Our target is a carboxypeptidase regulatory-like domain-containing protein from Pirellulaceae.

Here is its sequence: MNTTKPYGYLWLGIVLLGLAPMLGCDKSVATHPVSGKVVLANGSPANGGIVKFRTTSEEGEMVKASGKIQSDGSFQLSTFEDGDGALEGDHEVILFSPASGDGNVSVAPNFASKYRNYETSGLKFAIAPGENDIVIQLEAR

And here is the minibinder we start from: SNVSERIRERQRRRIRRVLDRLARKLRRLRASGGDPGIAQEVRELEQEASVLLADDDDIYAELARELERRIAEYRRLA

Every structure, and every gain, loss or tie that follows, is computed rather than measured.

## Round 1: Q11->F

For this binder, Q11->F is predicted to hinder binding, so the starting design remains the current lead. From helix 1, the glutamine hydrogen-bonds to the backbone of target M62 and K64 and rests against V63 and F80. The phenylalanine variant cannot be placed reliably on the target. Its ring has no polar group, which may be a drawback so close to exposed backbone.

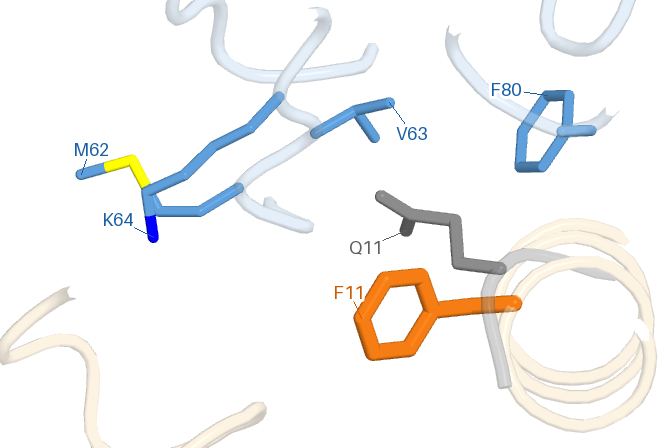
Q11->F beside target M62, V63, K64 and F80, with the old side chain gray, the new one orange and target residues blue. The close-ups each come from a single predicted structure, whose polar contacts are dashed; a bond that most other predictions lack is treated as absent in the text.

## Round 2: I7->K

The I7->K variant is predicted to be a far worse binder than the current lead. The isoleucine, also in helix 1, nestles against target V29, E61 and F80; with lysine, no convincing complex emerges. Presumably a charge is costly to bury beside valine and phenylalanine, even with a glutamate nearby.

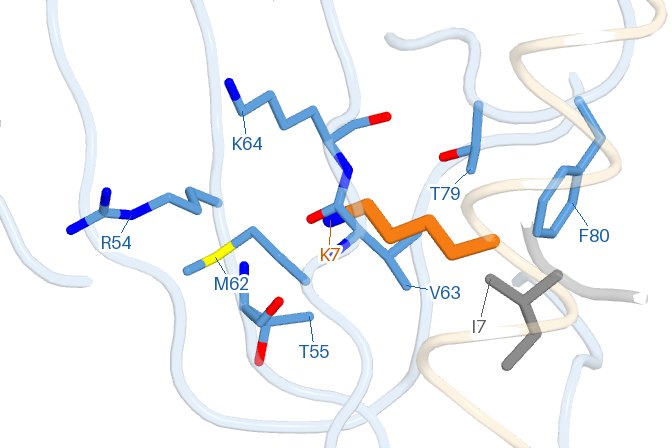
I7->K, laid onto the earlier design's pose, with target residues including V63, K64 and F80.

## Round 3: V51->Y

Taken on its own, V51->Y appears binding-neutral in the predictions, so we keep valine. At this helix 2 position, valine touches target I50, while tyrosine reaches target F96 instead. A backbone hydrogen bond to target K52 survives. We seem to be trading one hydrophobic contact for another.

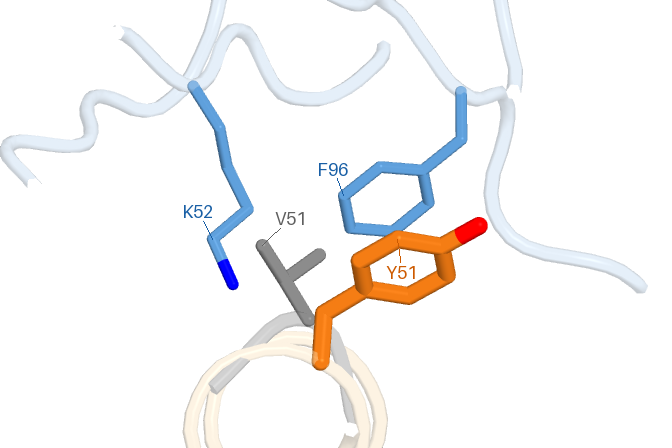
V51->Y with target K52 and F96, the old binder laid onto the new pose.

## Round 4: R14->K

In terms of predicted binding, R14->K leaves the binder on par with the current lead, and arginine stays. From helix 1, it leans on target F80 and forms a salt bridge with target D82. Lysine settles against target S78 and T79, which suggests that a long, positive side chain has more than one workable position here.

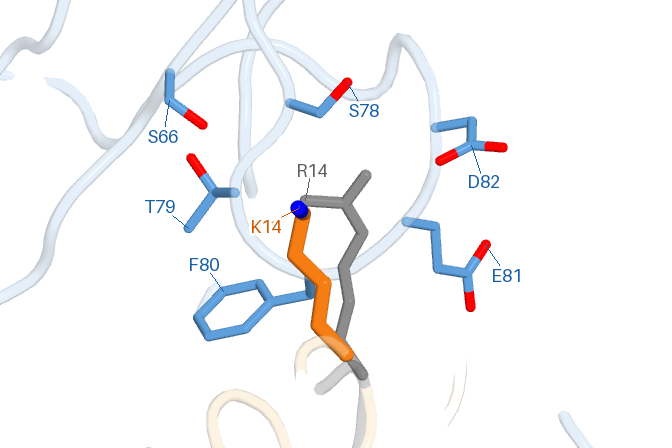
R14->K with target S78, T79, F80 and D82 among its neighbors.

## Round 5: I7->E

For this binder, I7->E is expected to hinder binding severely. Where isoleucine fits against target V29, E61 and F80, glutamate leaves us without a dependable bound structure. Repulsion from E61 could contribute, but since both charges fare badly, the simpler inference is that this spot needs a nonpolar side chain.

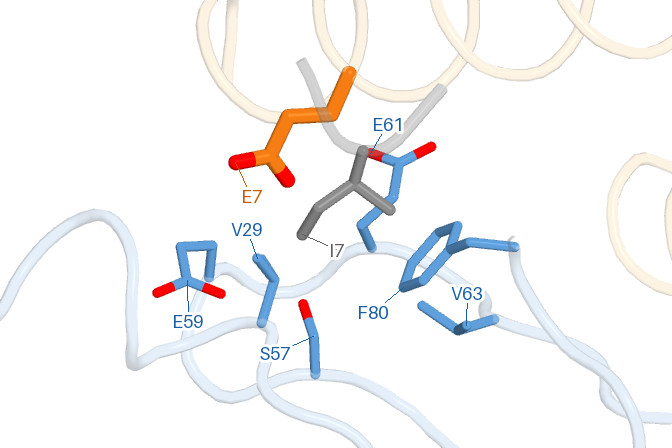
I7->E, laid onto the earlier design's pose, near target V29, E61, V63 and F80.

## Round 6: Q47->F

Against this target, the Q47->F variant is computed to be a far better binder, and it becomes the current lead. The glutamine in helix 2 has no lasting contact with the target. Phenylalanine lies across target G49, I50, F96, S97 and P98. That is a largely nonpolar surface, and covering it with a flat hydrophobic ring probably explains the gain.

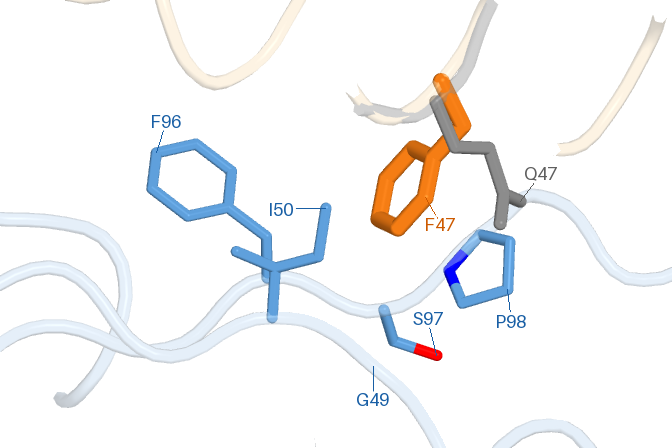
Q47->F with target G49, I50, F96, S97 and P98, the old binder laid onto the new pose.

## Round 7: Q40->Y

By itself, Q40->Y looks neutral for predicted binding, and we leave it behind. The helix 2 glutamine hydrogen-bonds to the backbone of target G103, whereas tyrosine finds no consistent partner. So that bond seems to be worth little.

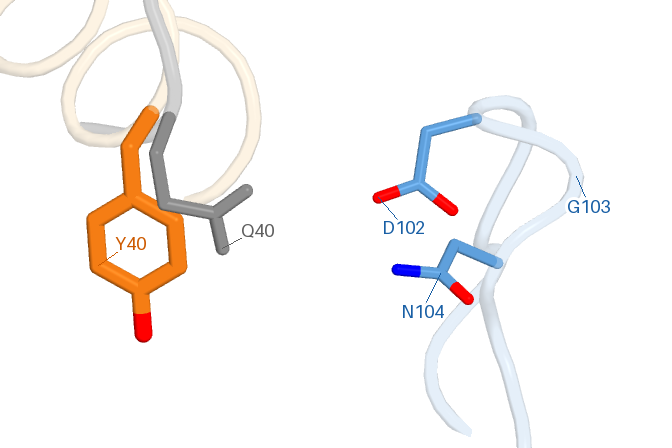
Q40->Y near target D102, G103 and N104.

## Round 8: E62->D

In terms of modelled binding, E62->D makes the binder superior to the current lead, so we carry it forward with F47. This shortens a helix 3 side chain while keeping its charge. Neither version steadily touches the target, so the contacts don't explain the gain.

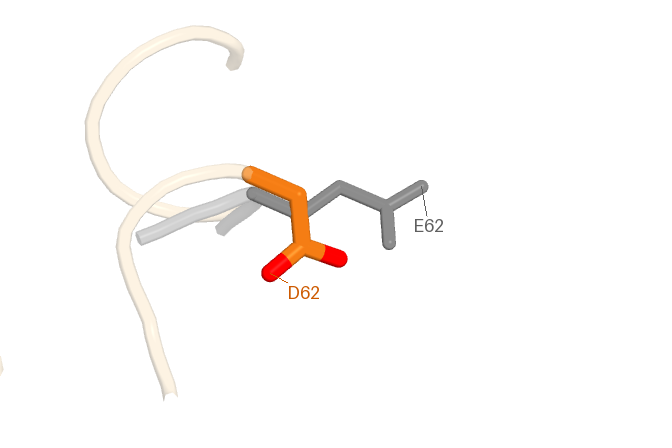
E62->D, with no target residue close enough to draw.

## Round 9: I7->Y

For this binder, I7->Y sharply hinders predicted binding. In the current lead, isoleucine sits among target V29, E61, V63 and F80; with tyrosine, the binder's placement becomes uncertain. The likely trouble is that a bulky ring with a polar tip doesn't fit this space.

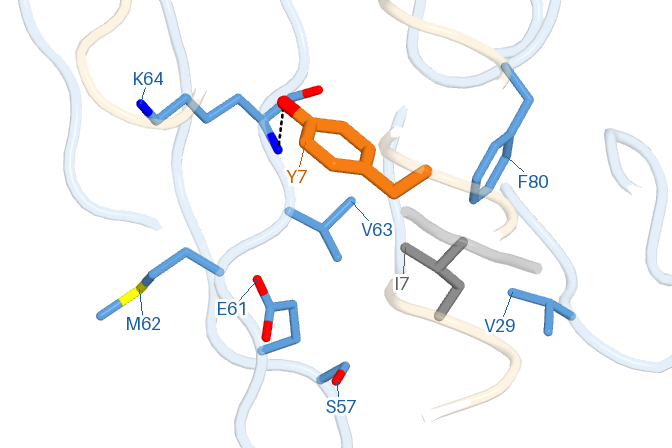
I7->Y among target residues including V29, E61, V63 and F80.

## Round 10: I7->L

The I7->L variant is predicted to be about as good a binder as the current lead, which we keep. Leucine preserves the contacts with target V29, E61 and F80, though not V63. Elsewhere, binder R43 loses its salt bridge to target D102. Set beside lysine, glutamate and tyrosine, this points to a medium-sized aliphatic residue at position 7.

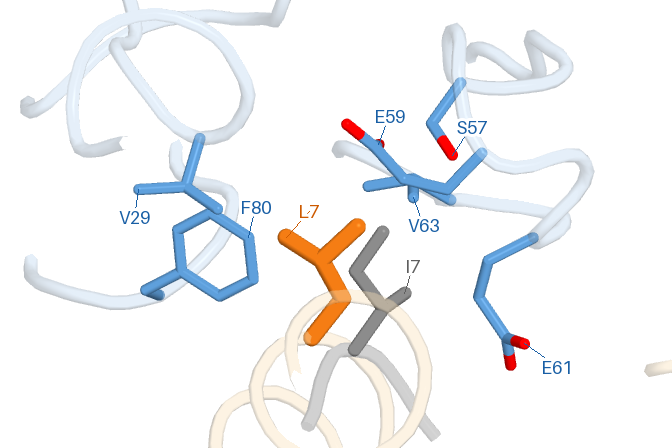
I7->L near target V29, E61, V63 and F80.

## Round 11: F47->Y

Taken on its own, F47->Y appears to disfavor binding in the predictions, so phenylalanine stays. Tyrosine still meets target I50, S97 and P98, adds A99 and hydrogen-bonds to the S97 backbone, but it gives up G49 and F96. The new bond apparently doesn't repay the lost packing or the cost of taking a hydroxyl out of water.

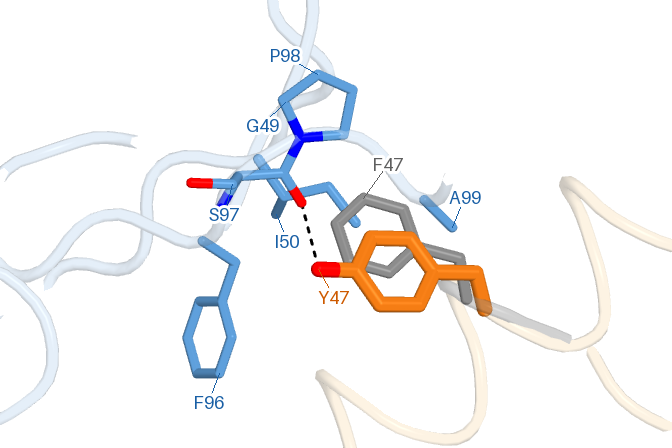
F47->Y with target G49, I50 and F96 through A99.

## Round 12: E48->G

As for binding the target, E48->G is expected to make the binder inferior to the current lead. The glutamate forms a salt bridge with target K68, while glycine only grazes target I50. Losing that charge pair is a plausible cause, though glycine may also loosen helix 2, right beside binder F47.

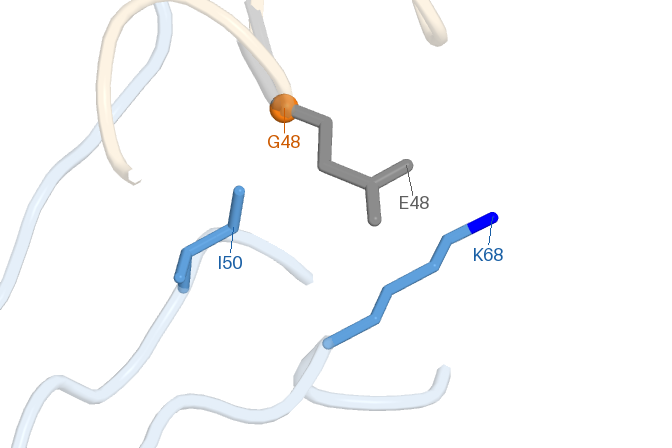
E48->G with target I50 and K68.

## Round 13: Q11->Y

For this binder, Q11->Y is computed to be binding-neutral, and glutamine stays. Here glutamine contacts target V63 and F80 and hydrogen-bonds to the K64 backbone; tyrosine simply rests on K64. Meanwhile, binder R14 gains a hydrogen bond to the backbone of target T79, and binder R43 loses its bridge to target D102.

Recall that phenylalanine fares worse at this position. The hydroxyl may make the difference, but the two changes are made in different leads, so we can't be sure.

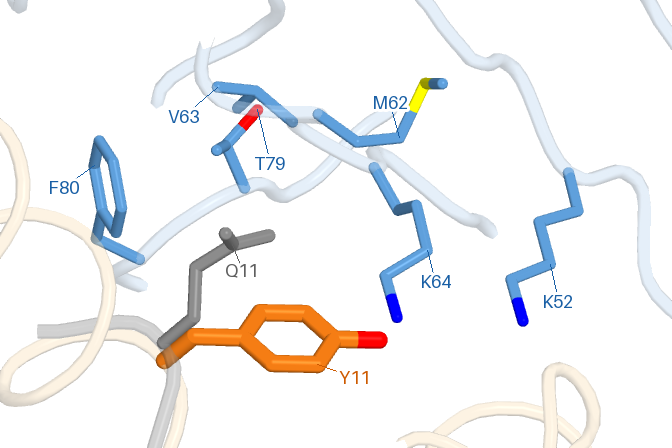
Q11->Y near target V63, K64, T79 and F80.

## Round 14: R43->H

The R43->H variant is modelled as binding about as well as the current lead, and it isn't carried forward. Arginine reaches from helix 2 to form a salt bridge with target D102, which histidine merely brushes. That bridge looks dispensable.

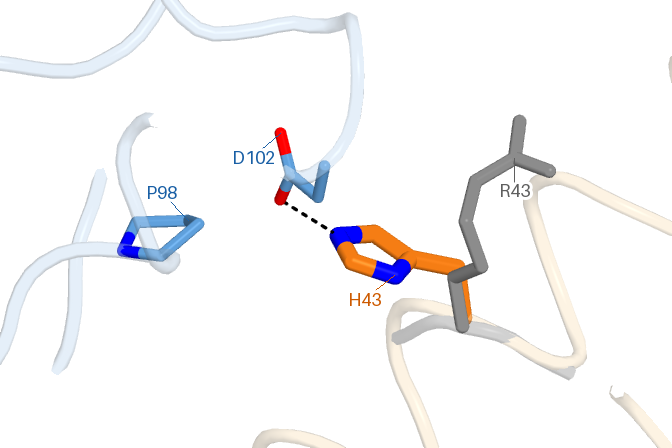
R43->H with target P98 and D102.

## Round 15: D57->A

On its own, D57->A appears to favor predicted binding, and it joins F47 and D62 in the current lead. The position lies in the loop after helix 2, and neither residue holds a contact with the target. Binder R43 also loses its bridge to target D102. An effect on the loop's shape is possible, but the contacts offer no explanation.

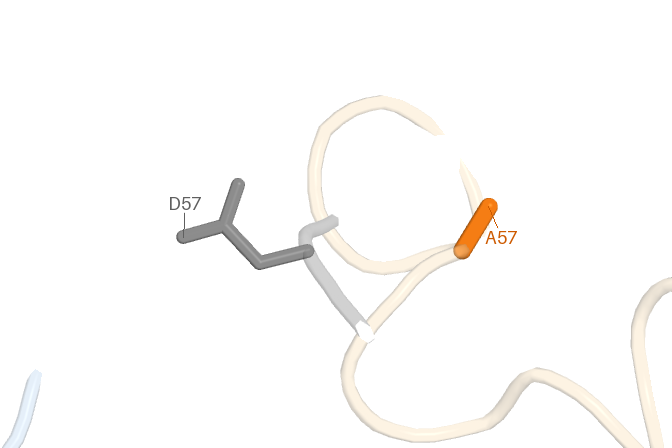
D57->A, the old binder laid onto the new pose, with no target residue near enough to show.

## Round 16: R8->F

In terms of computed binding, R8->F puts the binder level with the current lead, so we keep arginine. It lies along target E61 and forms a salt bridge with it, while phenylalanine makes no stable contact. Binder S4, a turn away on helix 1, gains a hydrogen bond to E61, which may compensate.

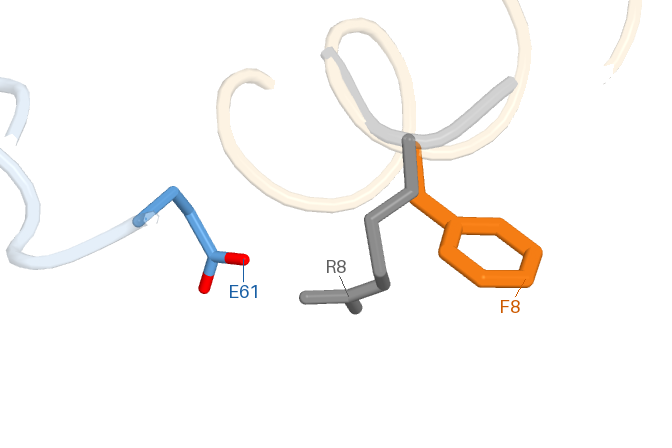
R8->F with target E61.

## Round 17: R6->E

For this binder, R6->E is predicted to be binding-neutral, and the current lead stands. The helix 1 arginine pairs with target D26, and glutamate has no regular partner. Since even reversing the charge is tolerated, this salt bridge probably adds little.

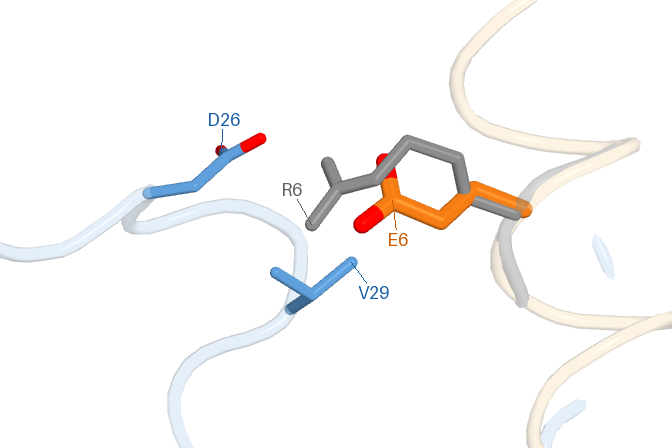
R6->E with target D26 and V29.

## What this target wants

The best design overall carries Q47->F, E62->D and D57->A. It is predicted to bind far better than the start, with a confidently modelled interface.

Here is its sequence: SNVSERIRERQRRRIRRVLDRLARKLRRLRASGGDPGIAQEVRELEFEASVLLADDADIYADLARELERRIAEYRRLA

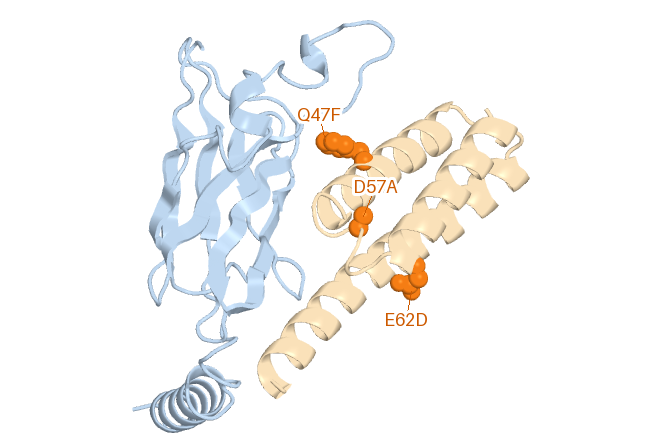
The whole final complex, with the target pale blue, the binder pale orange and side chains that differ from the start as orange spheres.

So what should you take away? The predictions favor a binder that covers two hydrophobic patches. On helix 1, position 7 wants isoleucine or leucine against target V29 and F80. On helix 2, position 47 wants phenylalanine over target I50, F96 and P98, with binder V51 alongside.

Around those patches, the predictions favor glutamate at binder position 48, facing target K68, and glutamine or tyrosine at 11. The arginines at 6, 8, 14 and 43 each tolerate the one replacement tried. Away from direct contact, alanine at 57 and aspartate at 62 are preferred, for reasons we can't see at the interface.

Above all, the predictions argue against a charge or a bulky tyrosine at position 7. They also disfavor phenylalanine at 11, glycine at 48 and tyrosine at 47, even though that tyrosine brings an extra hydrogen bond.